Redesigning a nanobody against a Chryseobacterium DUF6966 protein

The nanobody covers a surface of helices and adjoining loops on the DUF6966 domain-containing protein from Chryseobacterium, where hydrophobic side chains lie among lysines, a glutamine and a glycine-rich stretch. All structures and binding outcomes described here come from computation rather than measurement.

Target sequence: MTIKDYCLQISKLLEKADYEKSKVFIQLGNLYVTHKEEALSIIKKMYGGMGSFNDLVLYKDGKVDIEANEKLSVLREDLYKAVLSEIIKLRC

Starting nanobody, numbered sequentially rather than by an antibody scheme: QVQLVESGGGLVQPGGRLRLSCAASGFDTFPYLMQWYRQSPGTERELVAAINLITGSTDYGDSVKGRFTISRDNAKTTVYLEMNSLKPEDTATYYCSAETLLRSYWGRGTQVTVSS

Modelled complex:
Amino acid sequence: MTIKDYCLQISKLLEKADYEKSKVFIQLGNLYVTHKEEALSIIKKMYGGMGSFNDLVLYKDGKVDIEANEKLSVLREDLYKAVLSEIIKLRC
Amino acid sequence: QVQLVESGGGLVQPGGRLRLSCAASGFDTFPYLMQWYRQSPGTERELVAAINLITGSTDYGDSVKGRFTISRDNAKTTVYLEMNSLKPEDTATYYCSAETLLRSYWGRGTQVTVSS
Repeated sequence: MTIKDYCLQISKLLEKADYEKSKVFIQLGNLYVTHKEEALSIIKKMYGGMGSFNDLVLYKDGKVDIEANEKLSVLREDLYKAVLSEIIKLRC
Repeated sequence: QVQLVESGGGLVQPGGRLRLSCAASGFDTFPYLMQWYRQSPGTERELVAAINLITGSTDYGDSVKGRFTISRDNAKTTVYLEMNSLKPEDTATYYCSAETLLRSYWGRGTQVTVSS
């Protein structure tokens, strides 16, 4: 899967959970197509400290949505690995 | 440790110009949206201008369209508000705001006074 594909899947998962800022990931995926280095830098910065993408928890009907968070955890980790791999390729 | 520091406010005559700056520091994650708000005593805070740092897209409050311009310096995470054709109605405290994916942050504000 490409970085754009990961962003799109994350955006769909967040939209299904009614997360207000799901479109940020559509914007990042589109930026990756046109300005790859900038998009990689921004996405990597989203895996920062407190209040970052790492802290996002999804809810359904006021309760933690276990299935959605399991999907999010996999996509979030795979996106991070893909970003690091692309950064390394661009520096070679 | 997140800091948003506004500067550039002051006293100016009607029809004058000012440039506000907002210097952002201490973010552990990316602030994708930066905004200017303003508030006069006895009123609610209102959106003045916004810039999306991913797309570069801008938006403005109806009362300032055509007179104010928001811009950025991504290398320094500084956002500017160019204010032209200032009116007494623009007198307010101007606040910088930044949004990360999960949080909003606010500066302490800078005073703009437009008076003859």

At the outset, the binder's CDR1 lies against target Ile42, Lys45, Gly49 and Ser52 and reaches across to Lys21 and Val24. CDR2 meets the helix carrying target Gln27, Leu28 and Leu31. CDR3 covers a nonpolar patch of target Tyr19, Val24, Phe25, Met46 and Phe53, along with parts of the segment from Met50 to Leu56, and binder Glu99 forms a salt bridge with target Lys21. Each round makes a replacement in the best design so far, called the reference, and is judged against it.

1. F30I, in CDR1, is predicted to diminish binding greatly. Binder Phe30 rests against target Ile42 and Lys45, whereas the isoleucine variant cannot be placed reliably on the target. Isoleucine is hydrophobic too, but its short, branched shape probably cannot cover the surface that the ring does.

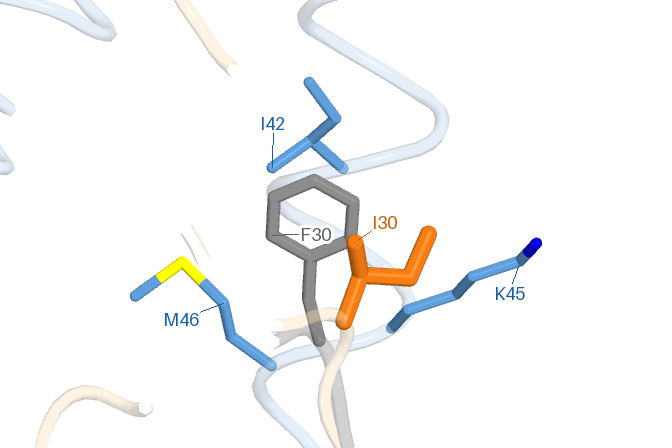
F30I, with the old side chain in gray, the new one in orange, and target Ile42, Lys45 and Met46 in blue. The close-ups each come from a single predicted structure, whose polar contacts are dashed; the discussion ignores those that don't recur across predictions.

2. With N52Q, in CDR2, predicted affinity decreases. Both amides hydrogen-bond to target Gln27, but elsewhere binder Leu102 loses its contact with target Tyr19. The extra methylene may require a small shift of the nanobody to make the same bond.

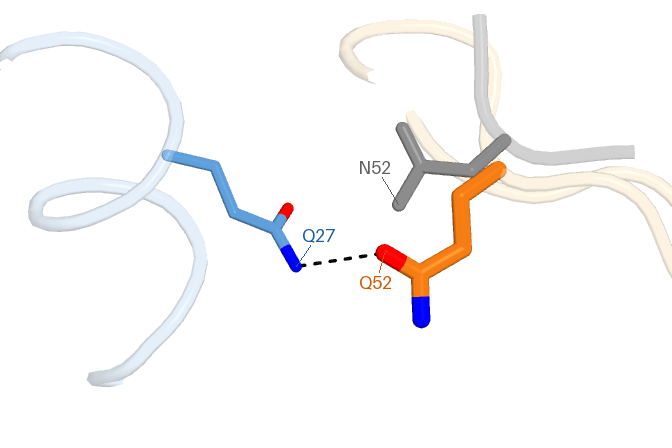
N52Q beside target Gln27.

3. The CDR3 variant L101Y is expected to be a much weaker binder. Binder Leu101 nestles among target Tyr19, Val24, Phe25, Met46 and Phe53 while its backbone hydrogen-bonds to Tyr19 and Lys21. Tyrosine yields no dependable model of the complex, plausibly because it brings both extra bulk and a hydroxyl into a largely nonpolar pocket.

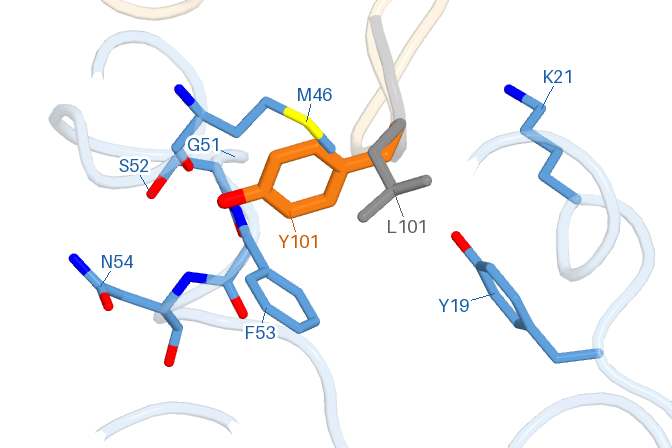
L101Y laid onto the earlier design's pose, with target residues including Tyr19, Lys21, Met46 and Phe53.

4. I54M, in CDR2, scores below the reference. Binder Ile54 lies along target Gln27, Leu28 and Leu31; methionine keeps Gln27 and Leu28 but trades Leu31 for Val24. The stiffer isoleucine may fit this face of the helix better, with less flexibility to give up on binding.

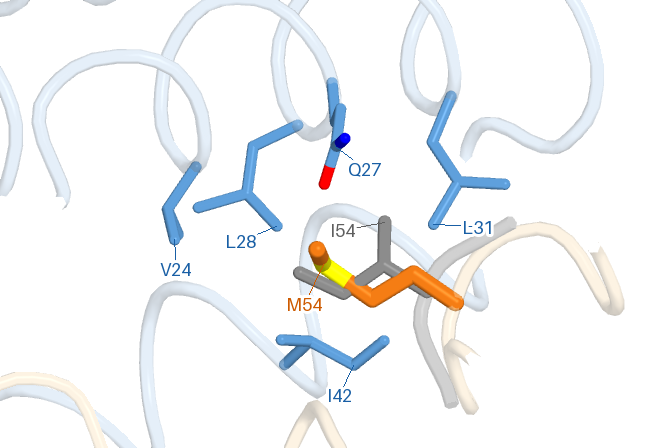
I54M with target Val24, Gln27, Leu28, Leu31 and Ile42.

5. T29S, in CDR1, leaves predicted affinity about the same, and the reference stands. Serine still touches target Ser52 but lacks threonine's hydrogen bond to the backbone of target Lys45. Binder Phe30 picks up a main-chain bond to that same backbone, which may compensate, while binder Leu102 loses contact with target Tyr19.

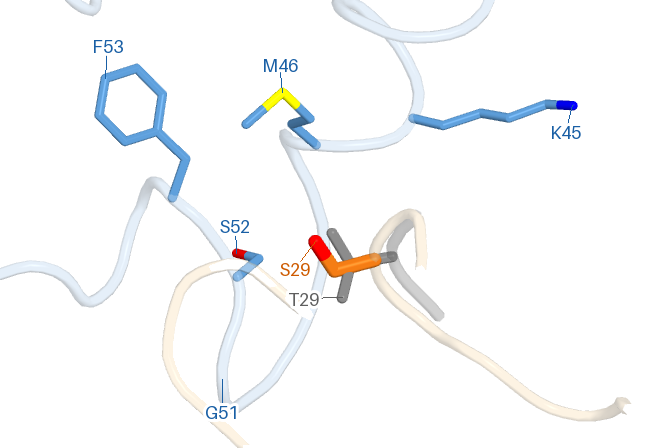
T29S near target Lys45, Met46, Gly51, Ser52 and Phe53.

6. L102Y, in CDR3, gives a far poorer predicted binder. Binder Leu102 fits against target Tyr19, Gly51, Asp55 and Leu56, and with tyrosine the binding arrangement becomes uncertain. A long, rigid ring may be more than these loop residues can accommodate.

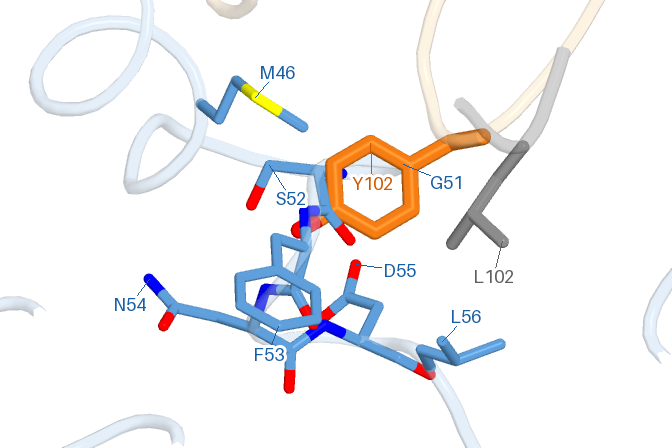
L102Y laid onto the earlier design's pose, with target Met46 and the stretch from Gly51 to Leu56.

7. Predicted affinity decreases sharply with L101D. No trustworthy complex emerges once the binder's leucine is gone from the pocket around target Phe25, Met46 and Phe53. Aspartate is not far from leucine in size, so the likely difficulty is stripping water from a carboxylate to put it among hydrophobic groups.

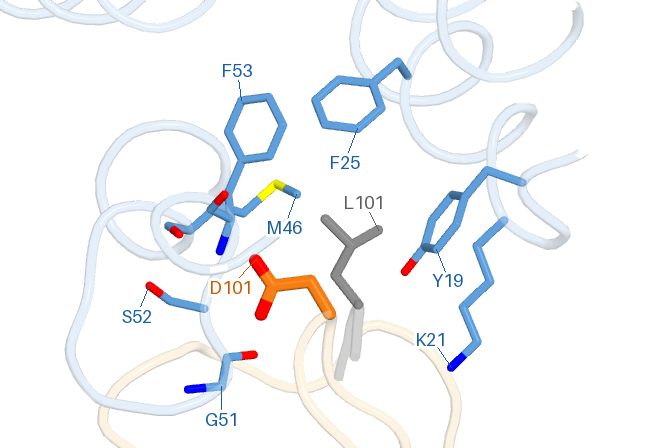
L101D laid onto the earlier design's pose, with target residues including Tyr19, Phe25, Met46 and Phe53.

8. T100W, in CDR3, scores far below the reference. Binder Thr100 hydrogen-bonds to target Lys21 through its backbone, which tryptophan could do in principle, yet the variant finds no convincing position on the target. The large indole may crowd the interface or alter the loop that presents binder Leu101 and Leu102.

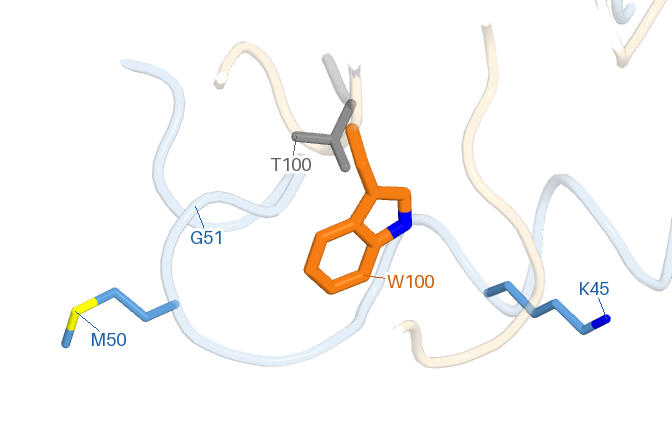
T100W laid onto the earlier design's pose, with target Lys45, Met50 and Gly51.

9. R103F, in CDR3, is predicted to boost binding and becomes the reference. Binder Arg103 leans on target Met50 and Gly51 without forming a salt bridge. Phenylalanine keeps only Gly51, and binder Leu102 loses target Tyr19, so added contacts do not explain the gain. A flat, uncharged ring may simply suit the exposed backbone at a glycine better than a strongly hydrated arginine does.

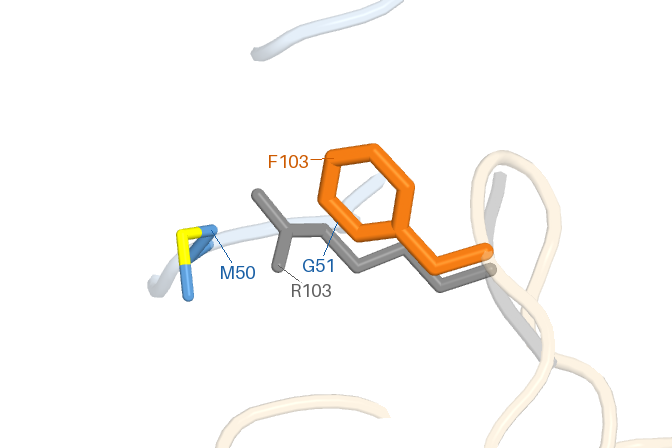
R103F beside target Met50 and Gly51.

10. D28G, in CDR1, scores about level with the new reference and is not carried forward. Binder Asp28 only grazes target Lys45, Gly49 and Met50, and glycine is similarly marginal near Lys45, Gly48 and Gly49. The carboxylate seems to contribute little at this edge of the site.

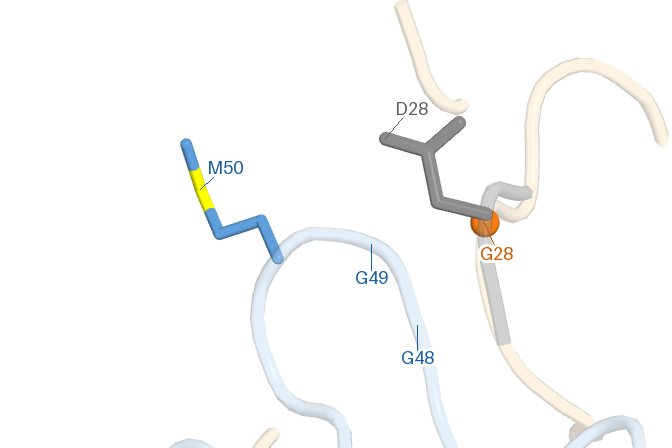
D28G with target Gly48, Gly49 and Met50.

11. The Y105I variant, at the end of CDR3, is expected to be a weaker binder. Neither side chain makes lasting contact with the target, so the interface offers no direct explanation. The tyrosine might help support the shape of its own loop.

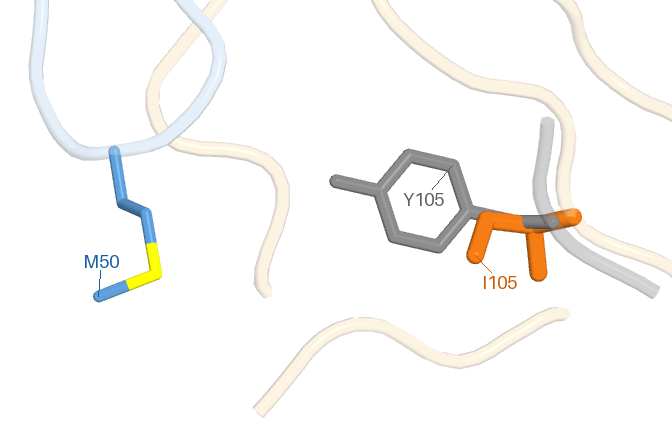
Y105I with target Met50.

12. F30L makes the nanobody a much poorer predicted binder. In the reference, binder Phe30 lies against target Ile42 and Lys45 and shares a main-chain hydrogen bond with the latter; the leucine variant has no well-defined placement. Taken with the isoleucine round, this suggests that hydrophobicity alone cannot stand in for the ring's reach and flat face.

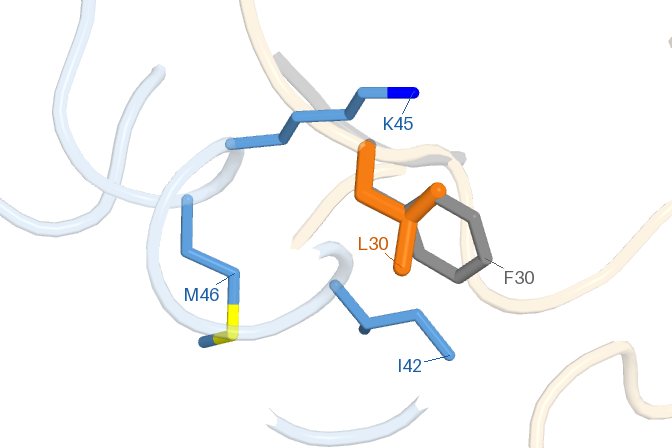
F30L near target Ile42, Lys45 and Met46.

13. With Y32H, in CDR1, predicted affinity is essentially unchanged, and the reference keeps its tyrosine. Binder Tyr32 touches target Lys21 and Val24, whereas histidine reaches only Val24, and binder Leu101 loses its own contact with that valine. A smaller aromatic ring appears adequate here despite these losses.

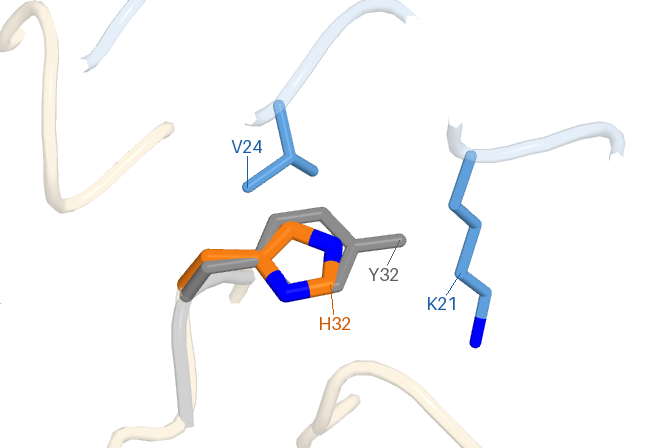
Y32H beside target Lys21 and Val24.

14. L102Y, now made alongside binder Phe103, is again predicted to diminish binding severely. Leucine sits against target Gly51, Asp55 and Leu56 in this reference, and tyrosine once more leaves the complex unresolved. The same result next to either arginine or phenylalanine points to a poor fit at position 102 itself.

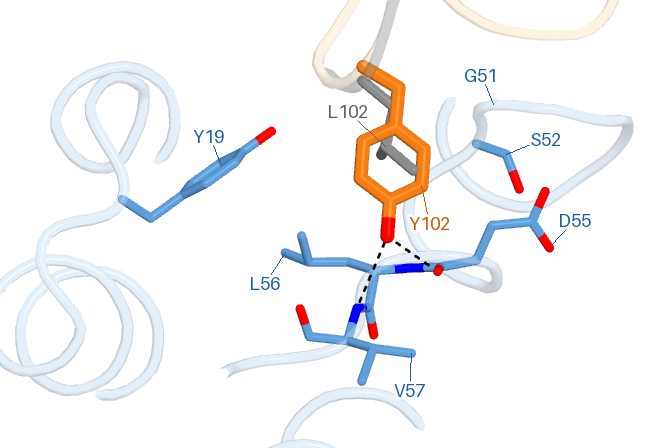
L102Y with target Tyr19, Gly51, Ser52, Asp55, Leu56 and Val57.

15. F30T scores far below the reference. The binder gives up the ring that covers target Ile42 and Lys45, and no reliable arrangement takes its place. Threonine is smaller and more polar than isoleucine or leucine, and presumably shares their inability to span this surface.

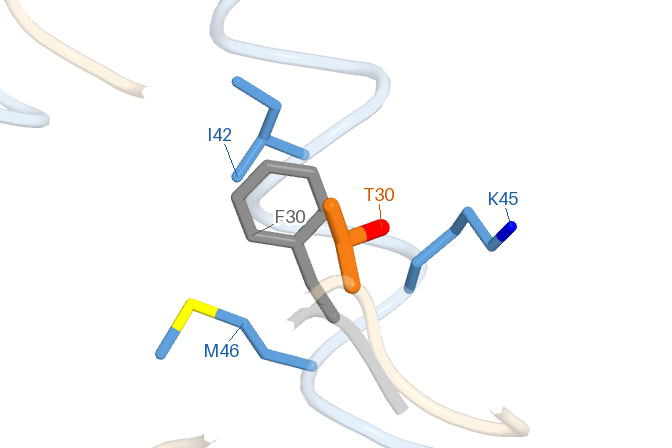
F30T with target Ile42, Lys45 and Met46.

16. Predicted affinity decreases with L101F. Phenylalanine keeps the backbone hydrogen bonds to target Tyr19 and Lys21 and the contacts with Val24, Phe25, Met46 and Phe53, and also presses against Leu14, Tyr19 and Lys21. Binder Leu102 gains a main-chain bond to target Gly51, but binder Phe30 no longer rests on target Lys45. The pocket seems to accept a nonpolar ring more readily than tyrosine or aspartate, though the bulk may strain the overall fit even as contacts are added.

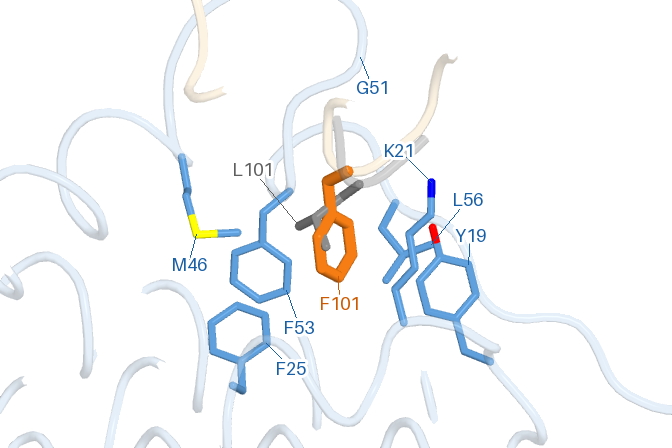
L101F among target Tyr19, Lys21, Phe25, Met46, Gly51, Phe53 and Leu56.

17. With N52D, the nanobody is expected to be a far weaker binder. Aspartate hydrogen-bonds to target Gln27 just as asparagine does, so the contacts do not account for the drop. Since the shapes are nearly identical, the cost may lie in partly burying a charge or in losing the amide's ability to donate hydrogen bonds.

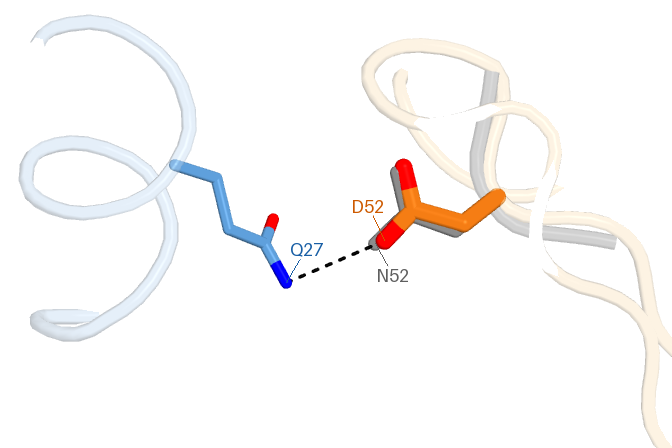
N52D beside target Gln27.

18. M34R, in CDR1, gives a better predicted binder and becomes the reference. Neither methionine nor arginine is in sustained contact with the target. Elsewhere, binder Tyr32 loses contact with target Lys21, and binder Leu101 loses its backbone hydrogen bond to that lysine. None of this explains the gain, which may arise indirectly from loop conformation or overall charge.

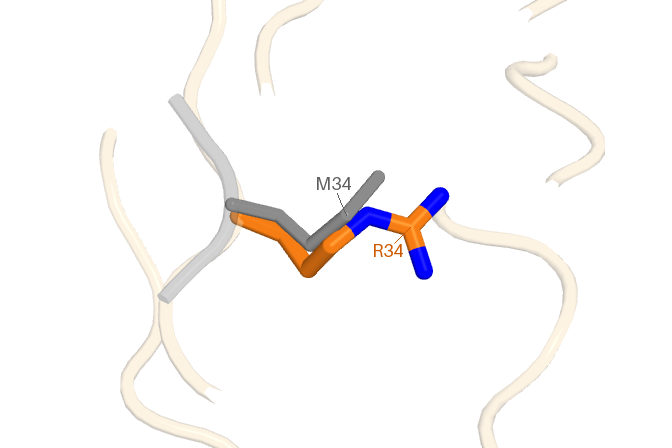
M34R, with no target residue close enough to be drawn.

The best design overall is M34R/R103F, which is expected to be a much stronger binder than the starting nanobody and has a confidently modelled interface.

Final sequence: QVQLVESGGGLVQPGGRLRLSCAASGFDTFPYLRQWYRQSPGTERELVAAINLITGSTDYGDSVKGRFTISRDNAKTTVYLEMNSLKPEDTATYYCSAETLLFSYWGRGTQVTVSS

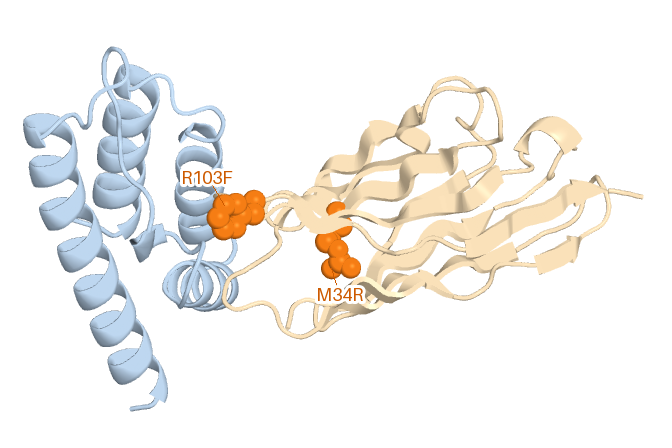
The whole final complex, with the target in pale blue, the binder in pale orange and the M34R/R103F side chains as orange spheres.

Against this target, the predictions favor closely fitted hydrophobic side chains at binder positions 30, 101 and 102. Position 30 prefers a phenylalanine ring over target Ile42 and Lys45. Position 101 prefers leucine in the pocket of target Tyr19, Val24, Phe25, Met46 and Phe53, and position 102 prefers leucine against target Gly51, Asp55 and Leu56. Around these, isoleucine is favored over methionine at binder position 54, and phenylalanine over arginine at 103, facing target Gly51.

Polar contacts complete the final model. Binder Asn52, best left as a short, neutral amide, hydrogen-bonds to target Gln27, which binder Thr55 also touches. Binder Thr29 bonds to the backbone of target Lys45 and Met46. Target Lys21 is held by binder Glu99 and the backbone of binder Thr100, and Lys76 of the nanobody framework pairs with target Glu38, although no round tests either salt bridge. Without steady target contacts of their own, binder Arg34 and Tyr105 are also favored, while the replacements tried at 28, 29 and 32 make little difference.

The predictions argue most strongly against a smaller, nonaromatic side chain at binder position 30, aspartate at 52 or 101, tryptophan at 100, and tyrosine at 101 or 102. They also disfavor lengthening the amide at 52 or enlarging 101 to phenylalanine: on this surface, matching size and polarity appears to matter more than adding contacts.